Reading a nanobody's interface with a BON domain

The surface this binder covers is part helix and part strand, with a loop running between the two. It belongs to a BON domain protein from Planctomycetota, and the sequence used here may be a single domain of that protein.

Target sequence: MTLGNKTSDKTLLKNVERKLMQKCVGSVRISATVRSGDATITGTLRHEHERKPIVRCVAAVQGIRRVVDQLRVAEKINPNG

The binder is a 120-residue nanobody (VHH), whose framework carries three variable loops, CDR1, CDR2 and CDR3.

Starting design: ELQLVESGGGLVQAGGSLTVSCAASGDTWNIQIMGWSRQAPGKERELVAEIDSDGNKDYADTVKGRFTISRDNAKNTLYLQMNSLKPEDTAMYYCAAWVLSPGTIYTRHWGQGTQVTVSG

Residues are numbered sequentially along each chain, not by an antibody scheme. All structures and binding outcomes here are computed predictions, not measurements. Each trial alters the best design so far and is compared with it.

What is the verdict on D58W, in the binder's CDR2? It is predicted to be detrimental. A small acidic side chain gives way to a large aromatic one, but neither the starting design nor the variant can be placed reliably on the target, so contacts cannot explain the result.

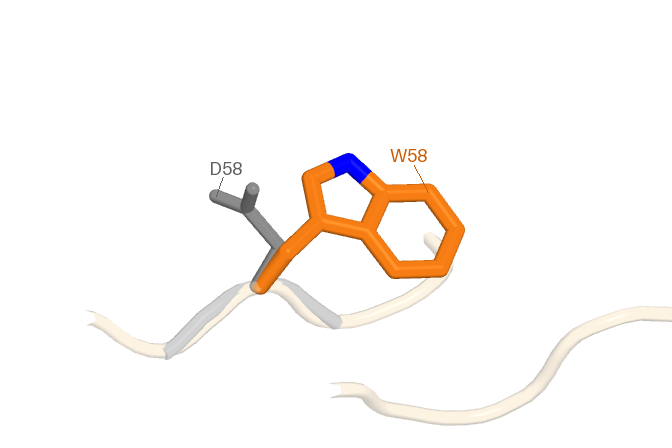
D58W with the old binder overlaid on the new pose, the old side chain gray and the new one orange; target residues, blue in close-ups, are too distant to appear here. Dashes in these pictures mark polar contacts in a single prediction; some don't hold up in repeat predictions, and the text doesn't count them.

Could W98Y, in CDR3, cost the binder some of its grip? Yes, the predicted grip loosens. Tyrosine is still aromatic but offers less surface than tryptophan. That may matter, though with both poses uncertain no particular contact can be blamed.

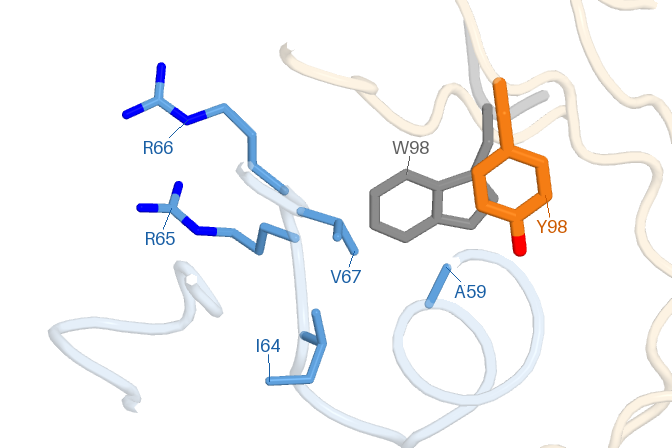
W98Y beside target Ala59, Ile64, Arg65, Arg66 and Val67.

Does a variant with D58H in CDR2 and R108L in CDR3 hold on more tightly? Seemingly not; its modelled grip loosens. Two charged side chains disappear at once and the pose remains unsettled, so their effects cannot be separated. The starting design stays in place.

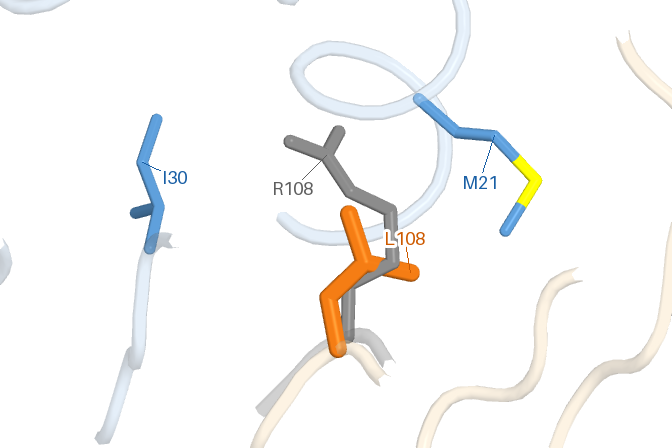
R108L with target Met21 and Ile30, the old binder overlaid on the new pose.

Is it fair to claim that N56Y, in CDR2, makes a better binder? Yes, it is predicted to bind better. The design now takes a well-defined pose, in which binder Tyr56 rests against Arg56 of the target helix. An aromatic ring offers arginine a broader face than asparagine does, which plausibly helps seat the loop. N56Y is carried forward.

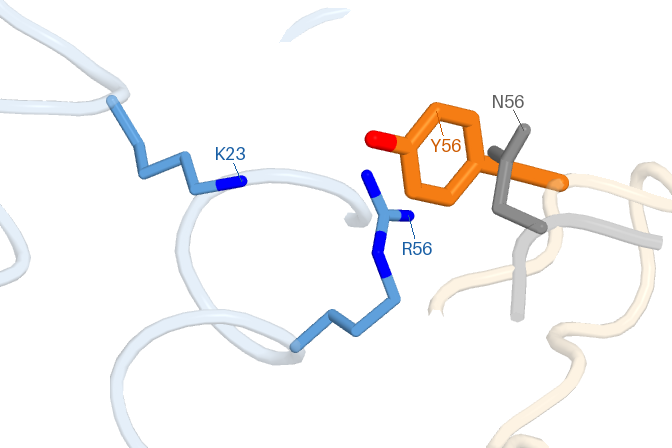
N56Y with target Lys23 and Arg56.

How should D54Y, also in CDR2, be judged? It is strongly detrimental in the prediction. Binder Asp54 only grazes target Lys52, yet with tyrosine there the pose becomes uncertain. Opposite charges attract even without close contact, so the aspartate may contribute more than its light touch suggests.

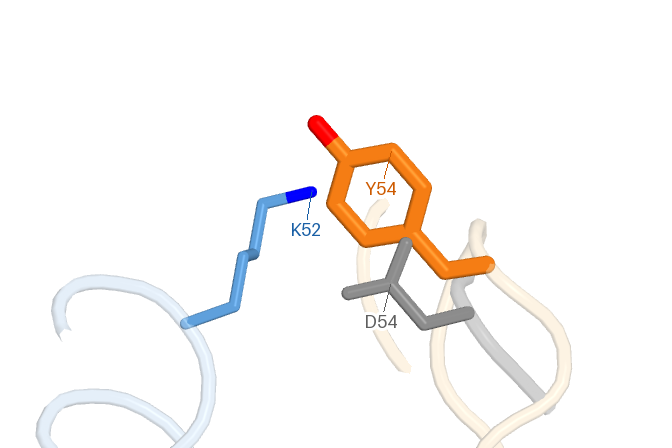
D54Y near target Lys52.

Might the neighbouring change S53I weaken the binder's hold? Yes, the computed hold weakens. Binder Ser53 forms a hydrogen bond with target Lys52, whereas the isoleucine variant has no dependable pose. A likely reason is that a nonpolar side chain cannot replace the hydroxyl as a partner for lysine's charged tip.

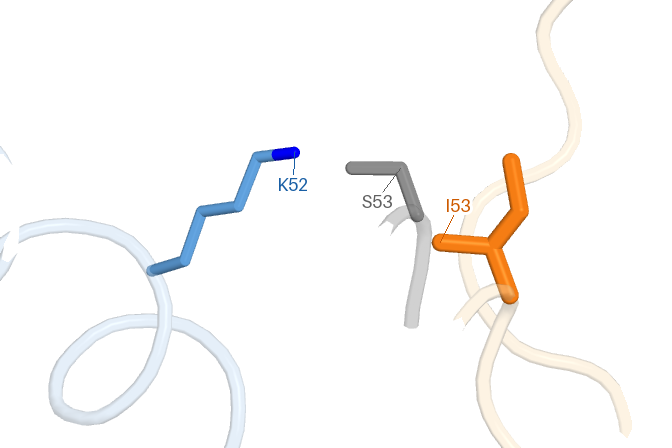
S53I near target Lys52.

Does T104Y, in CDR3, give a tighter hold on the target? Seemingly yes, and the predicted gain is large. Binder Thr104 lies against target Asp69, shares a backbone-to-backbone hydrogen bond with it and makes a further bond to its backbone. Tyr104 keeps the packing and the backbone pairing but gives up that further bond, and binder Ile105 loses contact with target Val68. These contacts do not account for the improvement. T104Y joins the best design so far.

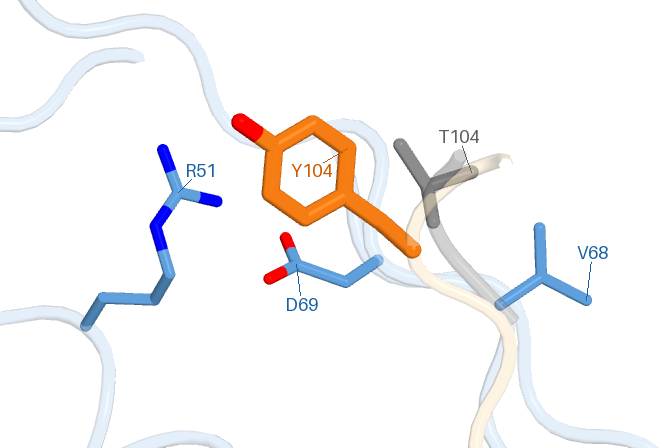
T104Y with target Arg51, Val68 and Asp69.

Would you agree that W29S in CDR1, together with Y104R, improves on that design? The prediction agrees: it binds better. Binder position 29 makes no lasting target contact as either residue. Binder Arg104 retains the backbone bond and packing with target Asp69 and adds a salt bridge to it. It also leans on target Arg51 despite their like charges, and binder Ile105 regains target Val68. The salt bridge is an appealing explanation, but neither change is tested alone. Both are carried forward.

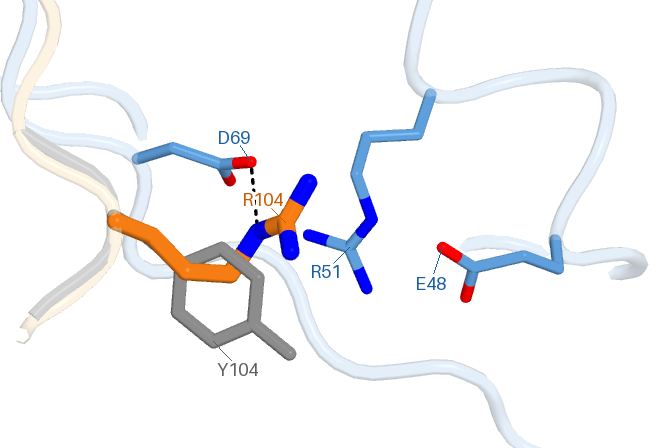
Y104R among target Glu48, Arg51 and Asp69.

What is the verdict on D54Y in this updated design? It is again predicted to be strongly detrimental. Binder Asp54 now forms a salt bridge with target Lys52. Tyrosine merely lies against the lysine, and a new hydrogen bond from binder Gln32 to that lysine does not make up the difference. Both trials of D54Y suggest that negative charge matters here.

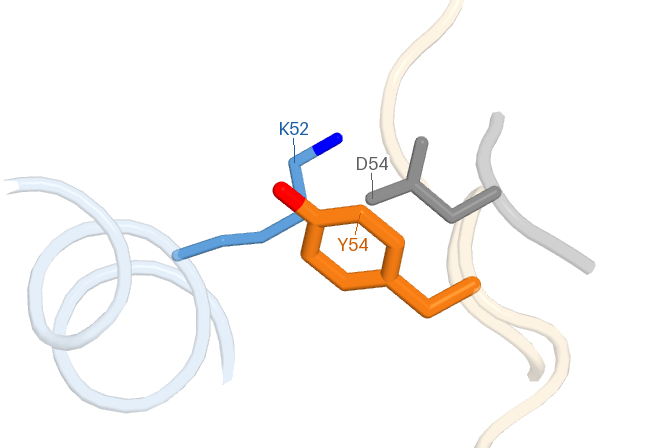
D54Y and target Lys52 in close-up.

Could Y106R, in CDR3, cost the binder some grip? Yes, the modelled grip loosens greatly. Binder Tyr106 sits against target Val55 in the helix and Val67 in the strand, and its backbone bonds to that of Val67. With arginine, the binder can no longer be placed with confidence. The valines form a hydrophobic patch that probably suits a ring far better than a charged group.

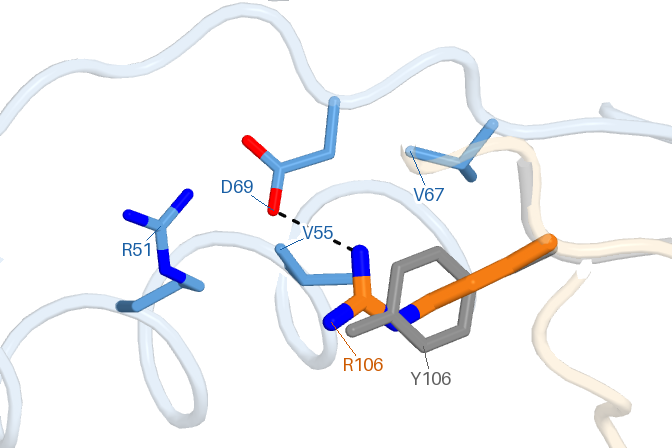
Y106R with target Arg51, Val55, Val67 and Asp69.

Does the Y56R variant cling more tightly? Seemingly not; its predicted grip stays similar. Binder Tyr56 packs against target Arg56, while the replacement arginine hardly reaches it. Elsewhere, binder Glu50 and Asp58 gain salt bridges to target Arg56, and binder Asp52 settles against it. These gains may offset the lost ring contact. The best design so far keeps its tyrosine.

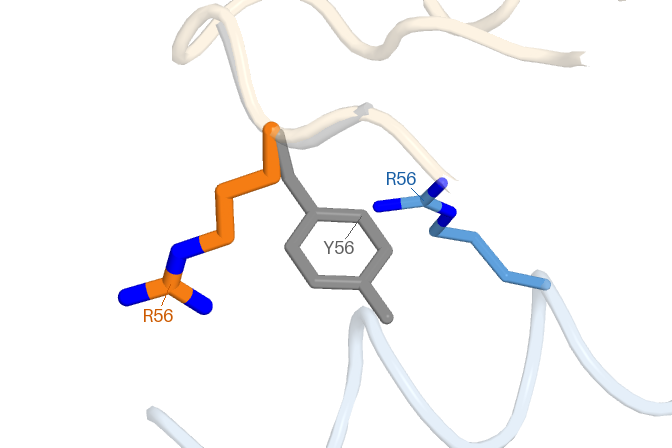
The binder's Y56R beside the target's Arg56.

Does the claim that R108E, in CDR3, makes a better binder stand up? No, it is predicted to bind far worse. Binder Arg108 hydrogen-bonds to the backbone of target Ile64, lies along target Arg65 and pairs with it backbone to backbone. Glu108 preserves only that pairing, and binder Arg104 also loses its packing against target Arg51. An acid near a target arginine looks attractive on paper, but the reach and hydrogen-bond donors of Arg108 appear to count for more.

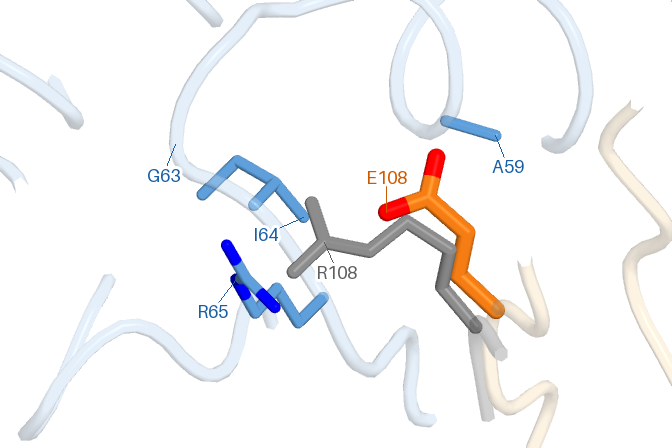
R108E with target Ala59, Gly63, Ile64 and Arg65.

How should S53F in CDR2 with T107D in CDR3 be judged? The pair is neutral in the prediction. Binder Phe53 loses serine's hydrogen bond to target Lys52 and finds no stable partner. Binder Thr107 only brushes target Arg65 and Arg66, whereas Asp107 packs against Arg66 and forms a salt bridge with it. A loss and a gain may be cancelling, though this trial cannot show that. Neither change is kept.

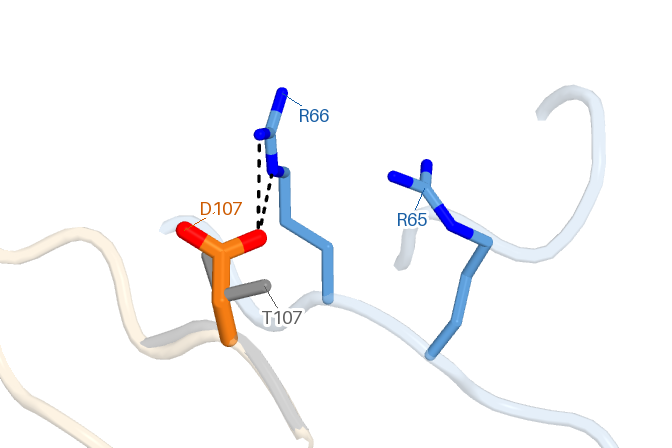
T107D beside target Arg65 and Arg66.

Might I105Q and Y106M, both in CDR3, loosen the binder's hold? Yes, the hold is expected to weaken. Binder Ile105 contacts target Arg66 and Val68; glutamine stays against Val68 and meets Arg66 through a hydrogen bond instead. Binder Met106 keeps target Val55 and the backbone bond to Val67, but no longer packs against Val67. Binder Asp52 gains packing with target Arg56. Thinner hydrophobic cover of the strand could explain the decline, with either change or both responsible.

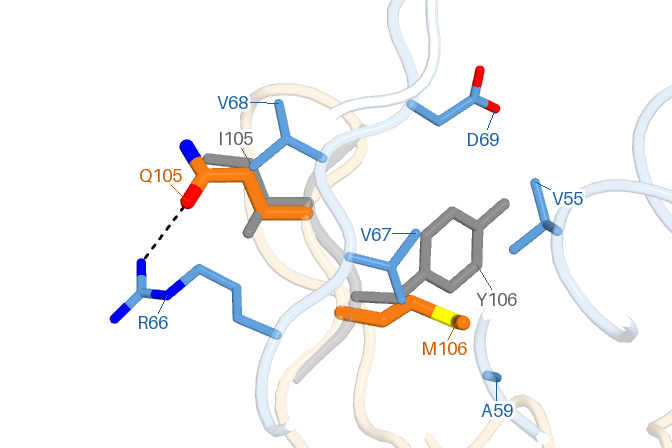
I105Q and Y106M with target Val55, Ala59 and Arg66 through Asp69.

Does pairing I105T with T107D tighten the grip? Apparently not; the computed grip is about the same. The smaller binder Thr105 keeps target Arg66 but loses Val68. Binder Asp107 again packs against target Arg66 and forms a salt bridge, and binder Asp52 gains packing with target Arg56. The new contacts may balance the lost one, or all may matter little. The best design so far is unchanged.

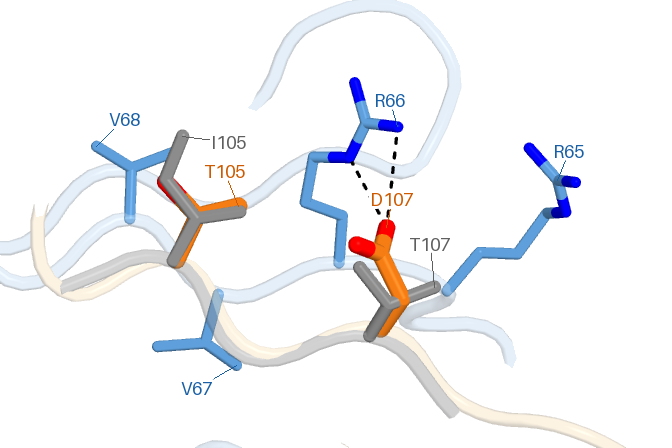
I105T and T107D along target Arg65, Arg66, Val67 and Val68.

Would you accept that W98D with G103K, both in CDR3, gives a better binder? The prediction says no; it binds far worse. Binder Trp98 spreads across target Ala59, Ile64, Arg65, Arg66 and Val67, linking helix, loop and strand, while binder Gly103 just skims target Asp69. The variant has no reliable pose. Putting a small acid on that partly hydrophobic surface is a plausible cause, but replacing a flexible glycine could also disturb the loop.

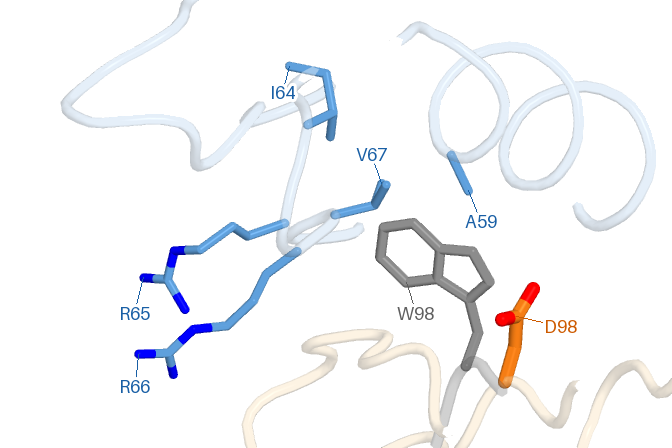
W98D with target Ala59 and Ile64 through Val67.

What is the verdict on N30G in CDR1 with G103R in CDR3? The pair is predicted to be detrimental and is not kept. Binder position 30 has no persistent target contact before or after, and binder Arg103 loses even glycine's faint touch on target Asp69. The contacts explain little. Adding one glycine and removing another may alter the shapes the loops prefer.

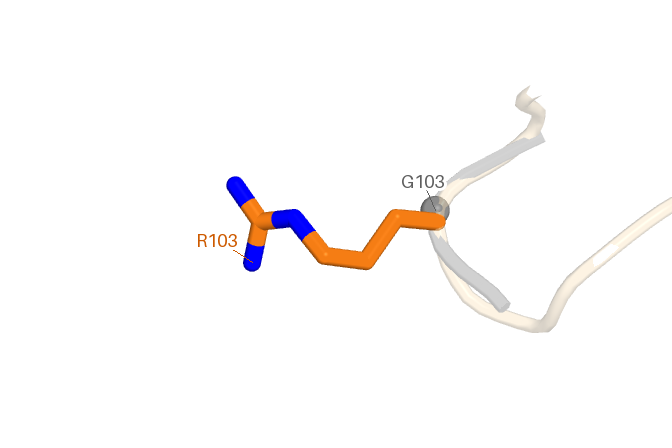
G103R, with no target residue near enough to be drawn.

The best design overall is the one reached with W29S and Y104R. It differs from the start by W29S, N56Y and T104R, is predicted to bind far better, and has a confidently modelled interface.

Final design: ELQLVESGGGLVQAGGSLTVSCAASGDTSNIQIMGWSRQAPGKERELVAEIDSDGYKDYADTVKGRFTISRDNAKNTLYLQMNSLKPEDTAMYYCAAWVLSPGRIYTRHWGQGTQVTVSG

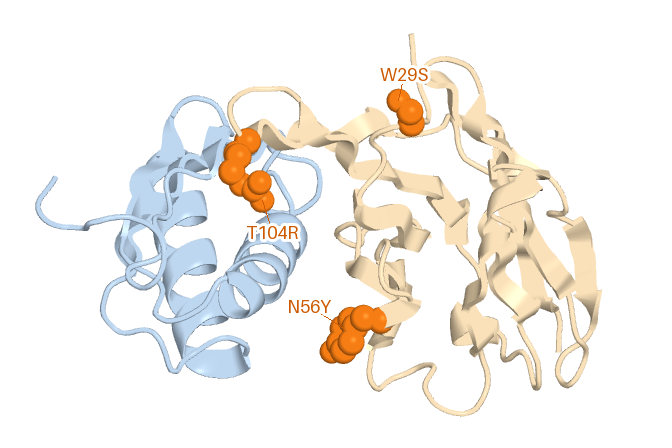
The whole final complex, with the target pale blue, the binder pale orange and side chains that differ from the start as orange spheres.

For this target, the predictions favor a CDR3 that runs along the strand and adjoining loop, with binder positions 104, 106 and 108 bonding backbone to backbone with target Asp69, Val67 and Arg65. They favor large aromatics, binder Trp98 and Tyr106, over the hydrophobic surface between helix and strand, and Arg108 reaching to the backbone of target Ile64. At binder position 104, tyrosine does far better than threonine, and arginine does better still when accompanied by W29S. Binder Ile105 adds packing, though its own worth is never isolated.

On the target's basic helix, the predictions favor a polar, acidic CDR2, with binder Asp54 and Ser53 meeting target Lys52. Tyrosine at binder position 56 covers target Arg56, although an arginine there fares about as well. In the final model, binder Ile33 and Asp52 also engage target Arg56, binder Asp58 forms a salt bridge with target Lys23, and the backbone of framework Arg45 bonds to target Gln62.

The changes to avoid, by these predictions, are trading the binder's acid at 54 for a ring, putting isoleucine at 53, shrinking Trp98, placing arginine at 106 and reversing the charge at 108.